The target is a TNT domain-containing protein from Enterobacterales, possibly a single domain of it.

Target sequence: MLEQFMGEGAWPPNRGFVKATRTTLQPGTLVDRYGGWIDEKGFYDSGTFISPVGSSFEGRALQSSTLDKPYSIYEVLKPLPVDTGPAIPWFGQPGYGTQHETFLKNDKLIEKGYLRKV

Starting minibinder sequence: NKKLELIKEAIDLLKELSPSGDDPIDAVIDKLEDAYKRLKNPGYDGDDEKQSAADLVDFAYRVAVENKDIFIKPNKKIYDIIKKLIKELKKLN

Co-folded model of the target and the binder:
């Protein structure tokens, strides 16, 4: 689809980070995300990118179609290592909002007690 | 497809090595499964909208190198497959 249509250059370099640094989100931190899907069994989220709660959509530098996906808020329950930094402008969006990349899918982070869905 | 076969083989070996999920092995399996889906279904964008298939496999390689006792000592074949995948994915892109 995107990669097929535009080649490898369709994805931002450096996983979308202007500059990624390692940090740890502390318990009580609220993050949000547009992503995942809903079916008859409930809600699912297999993504690894989250943002500080309330971050502008345009600052996340995501495909505009992502806005149509479910919106979720998560609370960090135990220290969660992430890569963090400003998003490279991409997909026609201005970027520079803070993005965090987790080490496991959000559903697995919930299963393992790092996150809960608010 | 040779890339798809290599990814599938690596996933199968990892699941047999640690079926109940140590965090480093889970992380590698998750990334390889997404890479597999992207390569098998060109229209699949998944939930990781910022990572190419090559980025996902590169993550798996870095985790394997950082955790040699879990990946390399018990089964060097997994490490060799991941290295070959990186080479194949970067050669095509």
């Amino acid at each position: 689809m995107l990669e097929q249509f535009m080649g490898e250059g369709a994805w931002p370099p450096n996983r979308g980070f202007v500059k990624a640094t390692r940090t740890t989100l502390q318990p009580g931190t609220l993050v949000d995300r547009y992503g995942g899907w809903i079916d008859e069994k409930g809600f699912y989220d297999s993504g690894t990118f989250i943002s500080p709660v309330g971050s502008s959509f345009e600052g996340r530098a995501l495909q505009s179609s992502t806005l149509d996906k479910p919106y979720s808020i998560y609370e960090v329950l135990k220290p969660l290592p992430v890569d963090t930094g400003p998003a490279i402008p991409w997909f026609g969006q201005p970027g520079y909002g803070t993005q965090h990349e987790t080490f496991l899918k959000n559903d697995k982070l919930i299963e393992k007690g790092y996150l809960r869905k608010v | 497809n040779k890339k798809l076969e290599l990814i599938k083989e690596a996933i199968d070996l990892l699941k047999e090595l640690s079926p109940s999920g140590d965090d480093p092995i889970d992380a590698v399996i998750d990334k390889l499964e997404d890479a597999y889906k992207r390569l098998k279904n060109p229209g699949y964008d998944g939930d990781d909208e910022k990572q190419s298939a090559a980025d996902l496999v590169d993550f798996a390689y870095r985790v394997a190198v950082e955790n040699k006792d879990i990946f390399i000592k018990p089964n060097k074949k997994i490490y060799d497959i991941i290295k070959k995948l990186i080479k194949e994915l970067k050669k095509l892109n």

All structures and binding changes here are computed predictions, with nothing measured in the lab.

The first variant applies G43N+K50D to the starting design, which serves as the parent sequence until a variant improves on it. Binder G43 has no steady target contact, while K50, in the same loop, rests against target F49 and L62 and hydrogen bonds to Q99 and the backbone of R60 and A61. Modelled in complex with the target, this variant seems a weaker binder and is set aside. It cannot be placed reliably on the target. Reversing the charge at a site suited to lysine's amine is a plausible cause, though losing the flexible glycine may also matter.

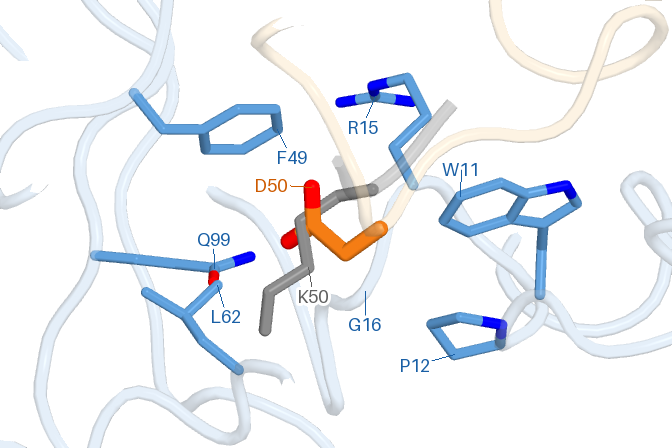
K50D, with the old side chain in gray, the new one in orange, and target residues including F49, L62 and Q99 in blue. In every panel, a dashed line is a polar contact in that particular model; the description keeps to bonds found in a majority of the models.

In R38F+Q51N, the edits replace binder R38, which lies against target W11 from helix 2, and loop residue Q51, which touches target R15 and F49 and hydrogen bonds to E101. Carrying both, the binder is predicted to interact more strongly, and this becomes the parent sequence. F38 still meets W11, and N51 keeps F49 and E101. Elsewhere, binder A27, D30 and D48 gain contacts with target F103, the K105 backbone and F49, respectively. An aromatic ring may suit the tryptophan, or a shorter amide may seat the loop better, but their effects cannot be separated.

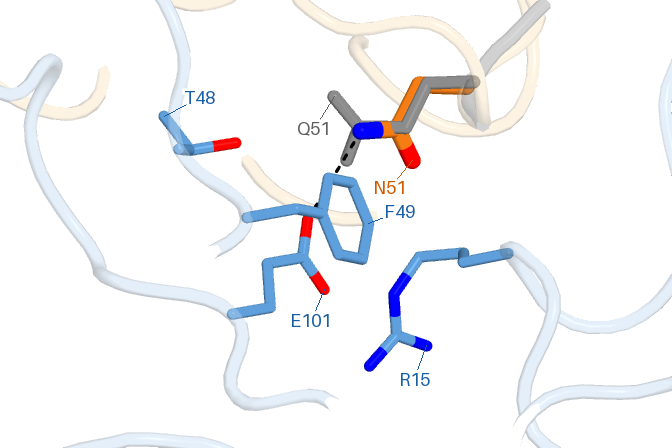
Q51N beside target R15, T48, F49 and E101.

K50N+N51A changes neighbouring binder residues that both touch target F49, with K50 also bonding to target Q99 and the R60 backbone, and N51 to E101. The predicted effect is to weaken binding greatly, so the parent sequence stays. No dependable pose emerges. Asparagine lacks lysine's reach and charge, and alanine's side chain cannot hydrogen bond, so the loop probably loses its polar anchoring.

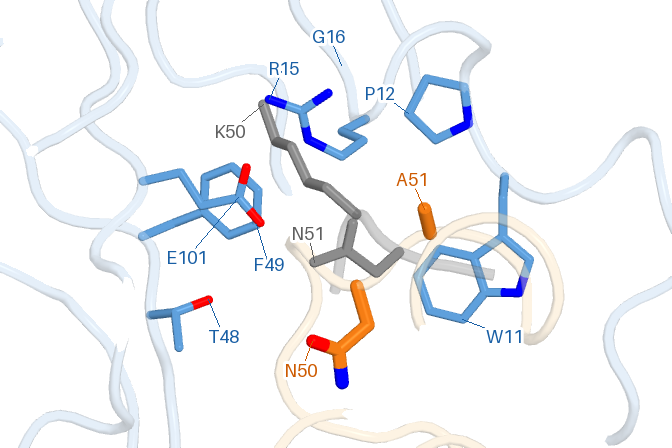
K50N+N51A laid onto the parent sequence's pose, near target W11, R15, F49 and E101.

D26N+K50F alters binder D26, which forms a salt bridge with target K112, along with the lysine that reaches target Q99 and R60. The modelled variant appears to bind far more weakly and is dropped. Its position on the target is uncertain. Phenylalanine offers none of lysine's side-chain hydrogen bonds, which may explain the result, although neutralising D26 could contribute.

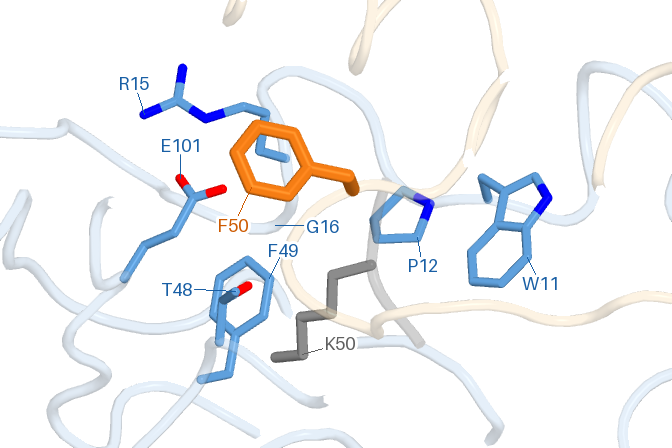
K50F superimposed on the parent sequence's pose, among target W11, P12, R15 and F49.

D30E lengthens an acid on binder helix 2 that touches target K105 and hydrogen bonds to its backbone. With this edit, the computed interaction is stronger than that of the parent sequence, and E30 is carried forward. It keeps the K105 contacts and also reaches target L104, while binder D34 gains a salt bridge to K105 and binder E49 meets target L62. The extra methylene probably improves packing without sacrificing the hydrogen bond.

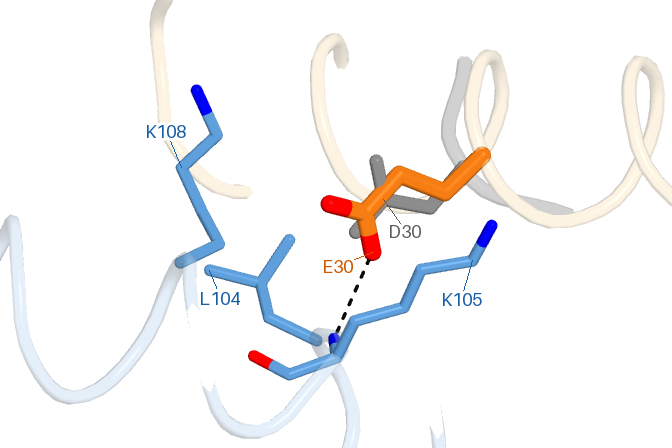
D30E next to target L104, K105 and K108.

D23M+D47E replaces two binder aspartates. D23 touches target F103, pairs with K112 and hydrogen bonds to Y114, while D47 pairs with target R33 and bonds to S46 and the G36 backbone. These edits are expected to weaken binding sharply and are not kept. M23 lies against target L104 and Y114 but loses the polar bonds, and E47 retains R33 while trading S46 for W37. Either loss might outweigh the new packing.

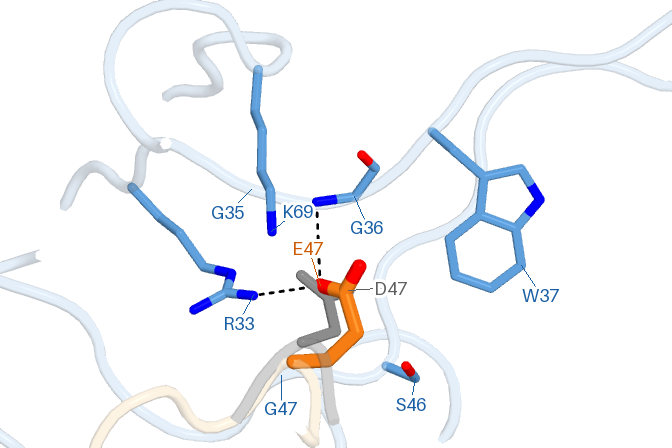
D47E among target R33, G36, W37 and S46.

The next variant is N51W+N93R. Binder N51 hydrogen bonds to target E101, and the terminal N93 only grazes target E8. In the modelled complex this looks like a weaker binder, leaving the parent sequence in place. W51 rests on target F49 without the E101 bond, and R93 forms a salt bridge with E8. Losing the polar contact at position 51 may cost more than the new bridge returns, though neither edit is tested alone.

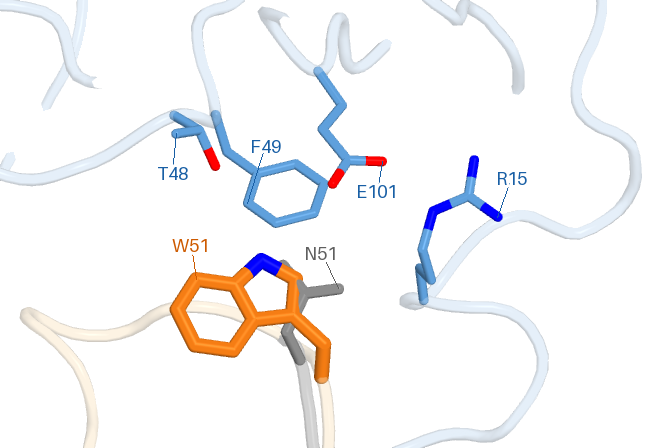
N51W with target R15, T48, F49 and E101.

A27M enlarges a helix 2 residue of the binder that sits against target F103 and L104. Carrying methionine, the binder has a much weaker predicted interaction, so alanine stays. M27 touches the same residues, but binder G21 loses its backbone bond to target K112, and D23 loses target F103 and Y114. The larger side chain probably props the helix away from its partners: a hydrophobic patch does not always have room for more bulk.

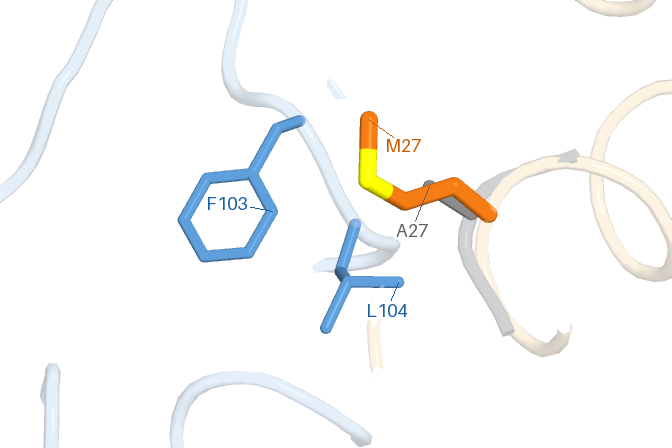
A27M against target F103 and L104.

D23A trims the binder aspartate that engages target F103, K112 and Y114. Its computed effect is to weaken binding, and it is discarded. A23 merely brushes target L104 and K112, with no salt bridge or hydrogen bond. This single edit suggests that the aspartate's contacts are useful in their own right, consistent with the earlier variant containing D23M.

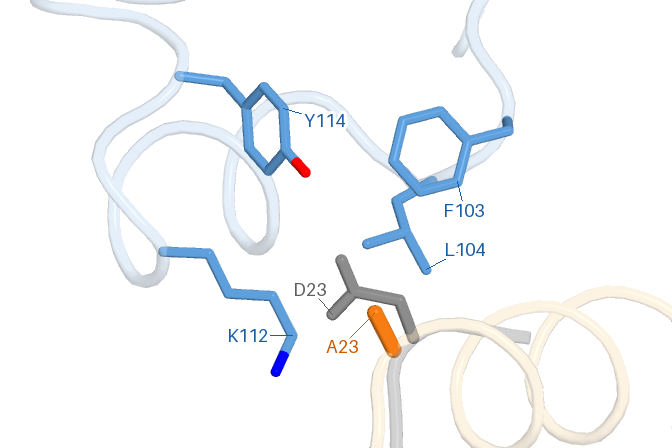
D23A near target F103, L104, K112 and Y114.

E30Y+D48Q replaces binder E30, which lies along target L104 and bonds to the K105 backbone, and D48, which bonds to target T48 and touches F49. As modelled, the variant seems a far weaker binder and is not adopted. Y30 retains only packing against K105, while Q48 makes just glancing contact with target W11, S46 and T48. Both sites lose hydrogen bonding and negative charge, so either could be responsible.

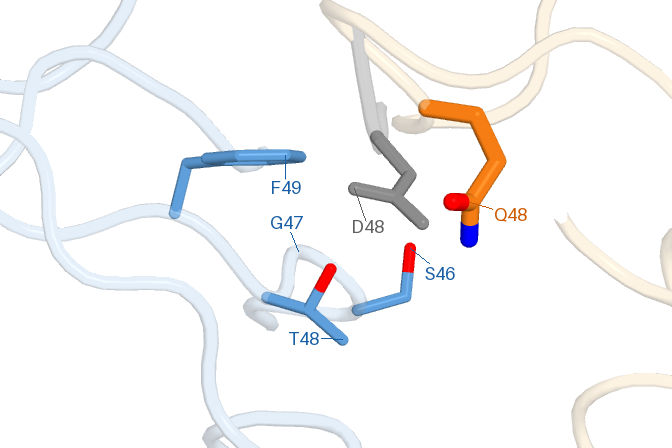
D48Q beside target S46, G47, T48 and F49.

In E49K+A53I, one edit reverses the charge of binder E49, which pairs with target R33 and touches L62. The other enlarges A53, a helix 3 residue with no consistent target contact. The resulting interaction is predicted to be stronger, and both edits join the parent sequence. K49 lies against target W11, Q63 and F91, while I53 only skims M6. Binder D47 gives up hydrogen bonds involving target R33, G36 and S46 but gains contact with G47, and D48 reaches target L62. Lysine's long, cationic side chain plausibly suits the aromatic rings, although a contribution from I53 cannot be excluded.

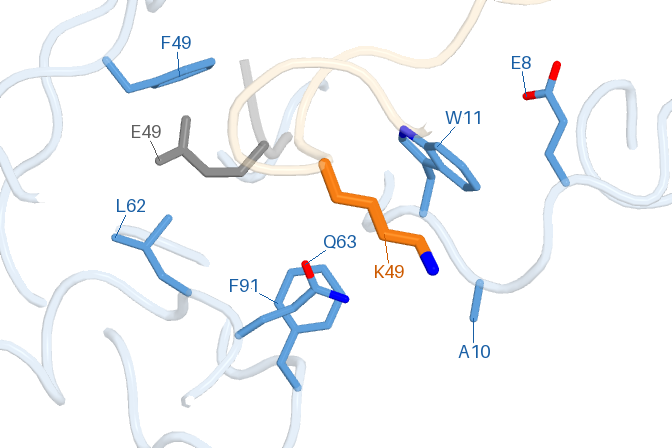
E49K among target W11, L62, Q63 and F91.

K50R keeps the positive charge of binder K50, which now rests against target R15 and F49 and bonds to Q99 and the R60 and A61 backbone. The edit is predicted to weaken binding severely, so lysine is retained. The binder shifts: R50 moves against target W11, binder F38 loses that tryptophan, and K49 takes over contacts with target F49, R60 and Q99. This suggests that the site accepts a compact amine more readily than arginine's broad guanidinium group.

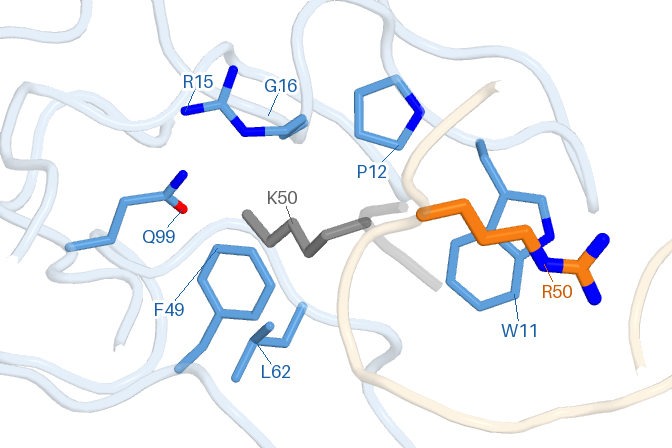
K50R with target W11, R15, F49 and Q99.

D26F puts an aromatic ring in place of the binder acid that touches and pairs with target K112. Modelled with the target, this variant appears much weaker as a binder and is dropped. F26 still touches K112, but the salt bridge disappears, as does the backbone bond from binder G21. A new bridge between binder D45 and target K69 apparently cannot compensate. Charge pairing probably helps hold this end of helix 2 in place.

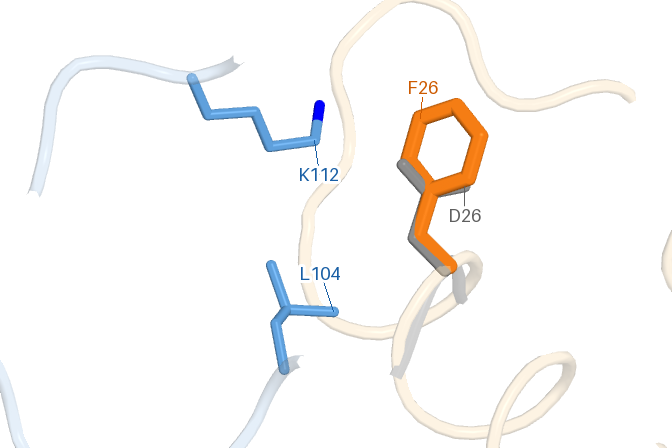
D26F next to target L104 and K112.

K49L+F59Y changes binder K49, which contacts target W11, Q63 and F91, and F59 on helix 3, which lightly touches target F103. With these edits, the computed interaction is far weaker than that of the parent sequence, which stands. There is no trustworthy pose from which to read contacts. Leucine may lack the reach and charge that suit the aromatic patch, but the added hydroxyl at position 59 could also interfere.

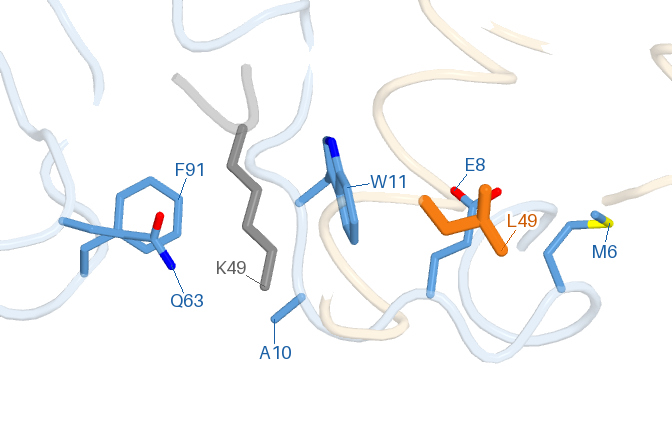
K49L overlaid on the parent sequence's pose, near target W11, Q63 and F91.

D48M+K50R replaces binder D48, now paired with target R33 and lying against F49 and L62, together with the lysine bonded to target R60, A61 and Q99. The expected effect is a large loss of binding, and neither edit is kept. The pose moves, leaving R50 against target W11 and M48 scarcely touching it, while binder F59 and R62 find target F103 and D83. Because K50R alone also shifts the binder and fares much worse, methionine's share is unclear.

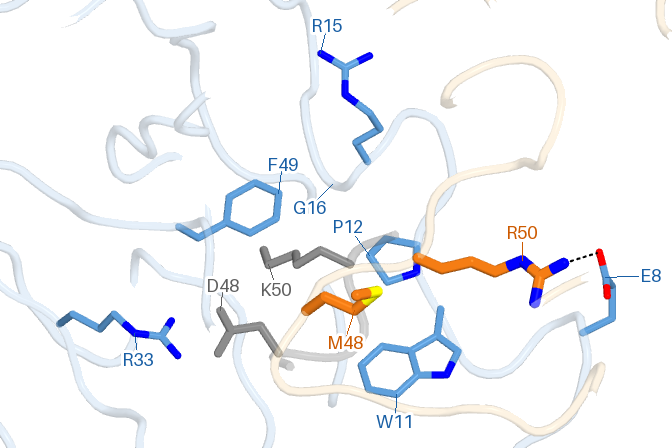
D48M+K50R among target W11, R15, R33 and F49.

D34N removes the charge from a binder helix 2 residue that forms a salt bridge with target K105. In the model, this variant seems to bind more weakly and is set aside. N34 has no lasting target contact, and binder K49 also loses target Q63. Since asparagine is about the size of aspartate, the missing charge is the likely cause.

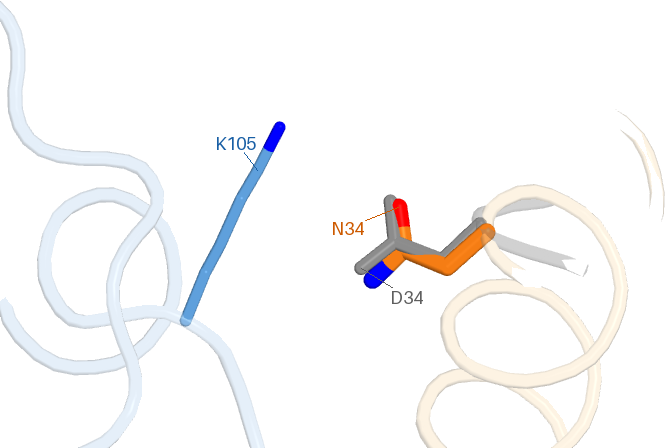
D34N beside target K105.

The best design overall carries D30E+R38F+E49K+Q51N+A53I. It is predicted to bind far better than the starting design, and its interface is modelled with confidence.

Final sequence: NKKLELIKEAIDLLKELSPSGDDPIDAVIEKLEDAYKFLKNPGYDGDDKKNSIADLVDFAYRVAVENKDIFIKPNKKIYDIIKKLIKELKKLN

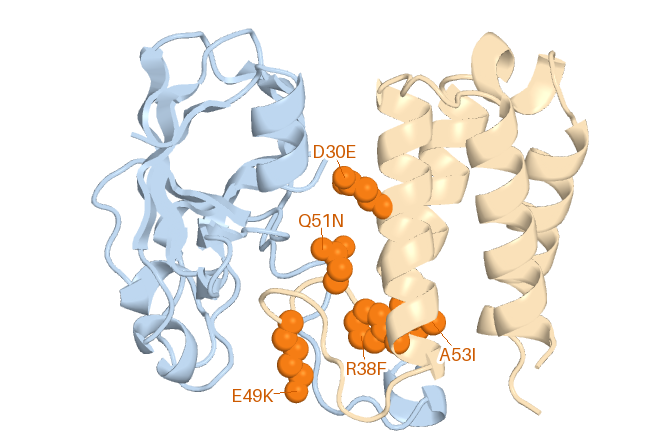
The whole final complex, with the target in pale blue, the binder in pale orange and side chains that differ from the start as orange spheres.

The predictions favor a binder that holds this target through helix 2 and the following loop. In the loop, they want lysine at position 50, reaching target Q99 and the backbone of R60 and A61. Every variant replacing it fares worse, even with arginine. Around it, they favor aspartates at 47 and 48 near target R33, lysine at 49 against target W11 and F91, and a small amide at 51 for target E101. These preferences, like that for phenylalanine at 38 against target W11, rest on combined edits and are less certain.

Along helix 2, single edits support acids at 23 and 26 for target K112, an acid at 34 for target K105, glutamate's reach at 30 for target L104 and the K105 backbone, and a small side chain at 27 against target F103 and L104. The predictions argue against removing those charges, crowding position 27, or trading hydrogen bonds and salt bridges for hydrophobic bulk.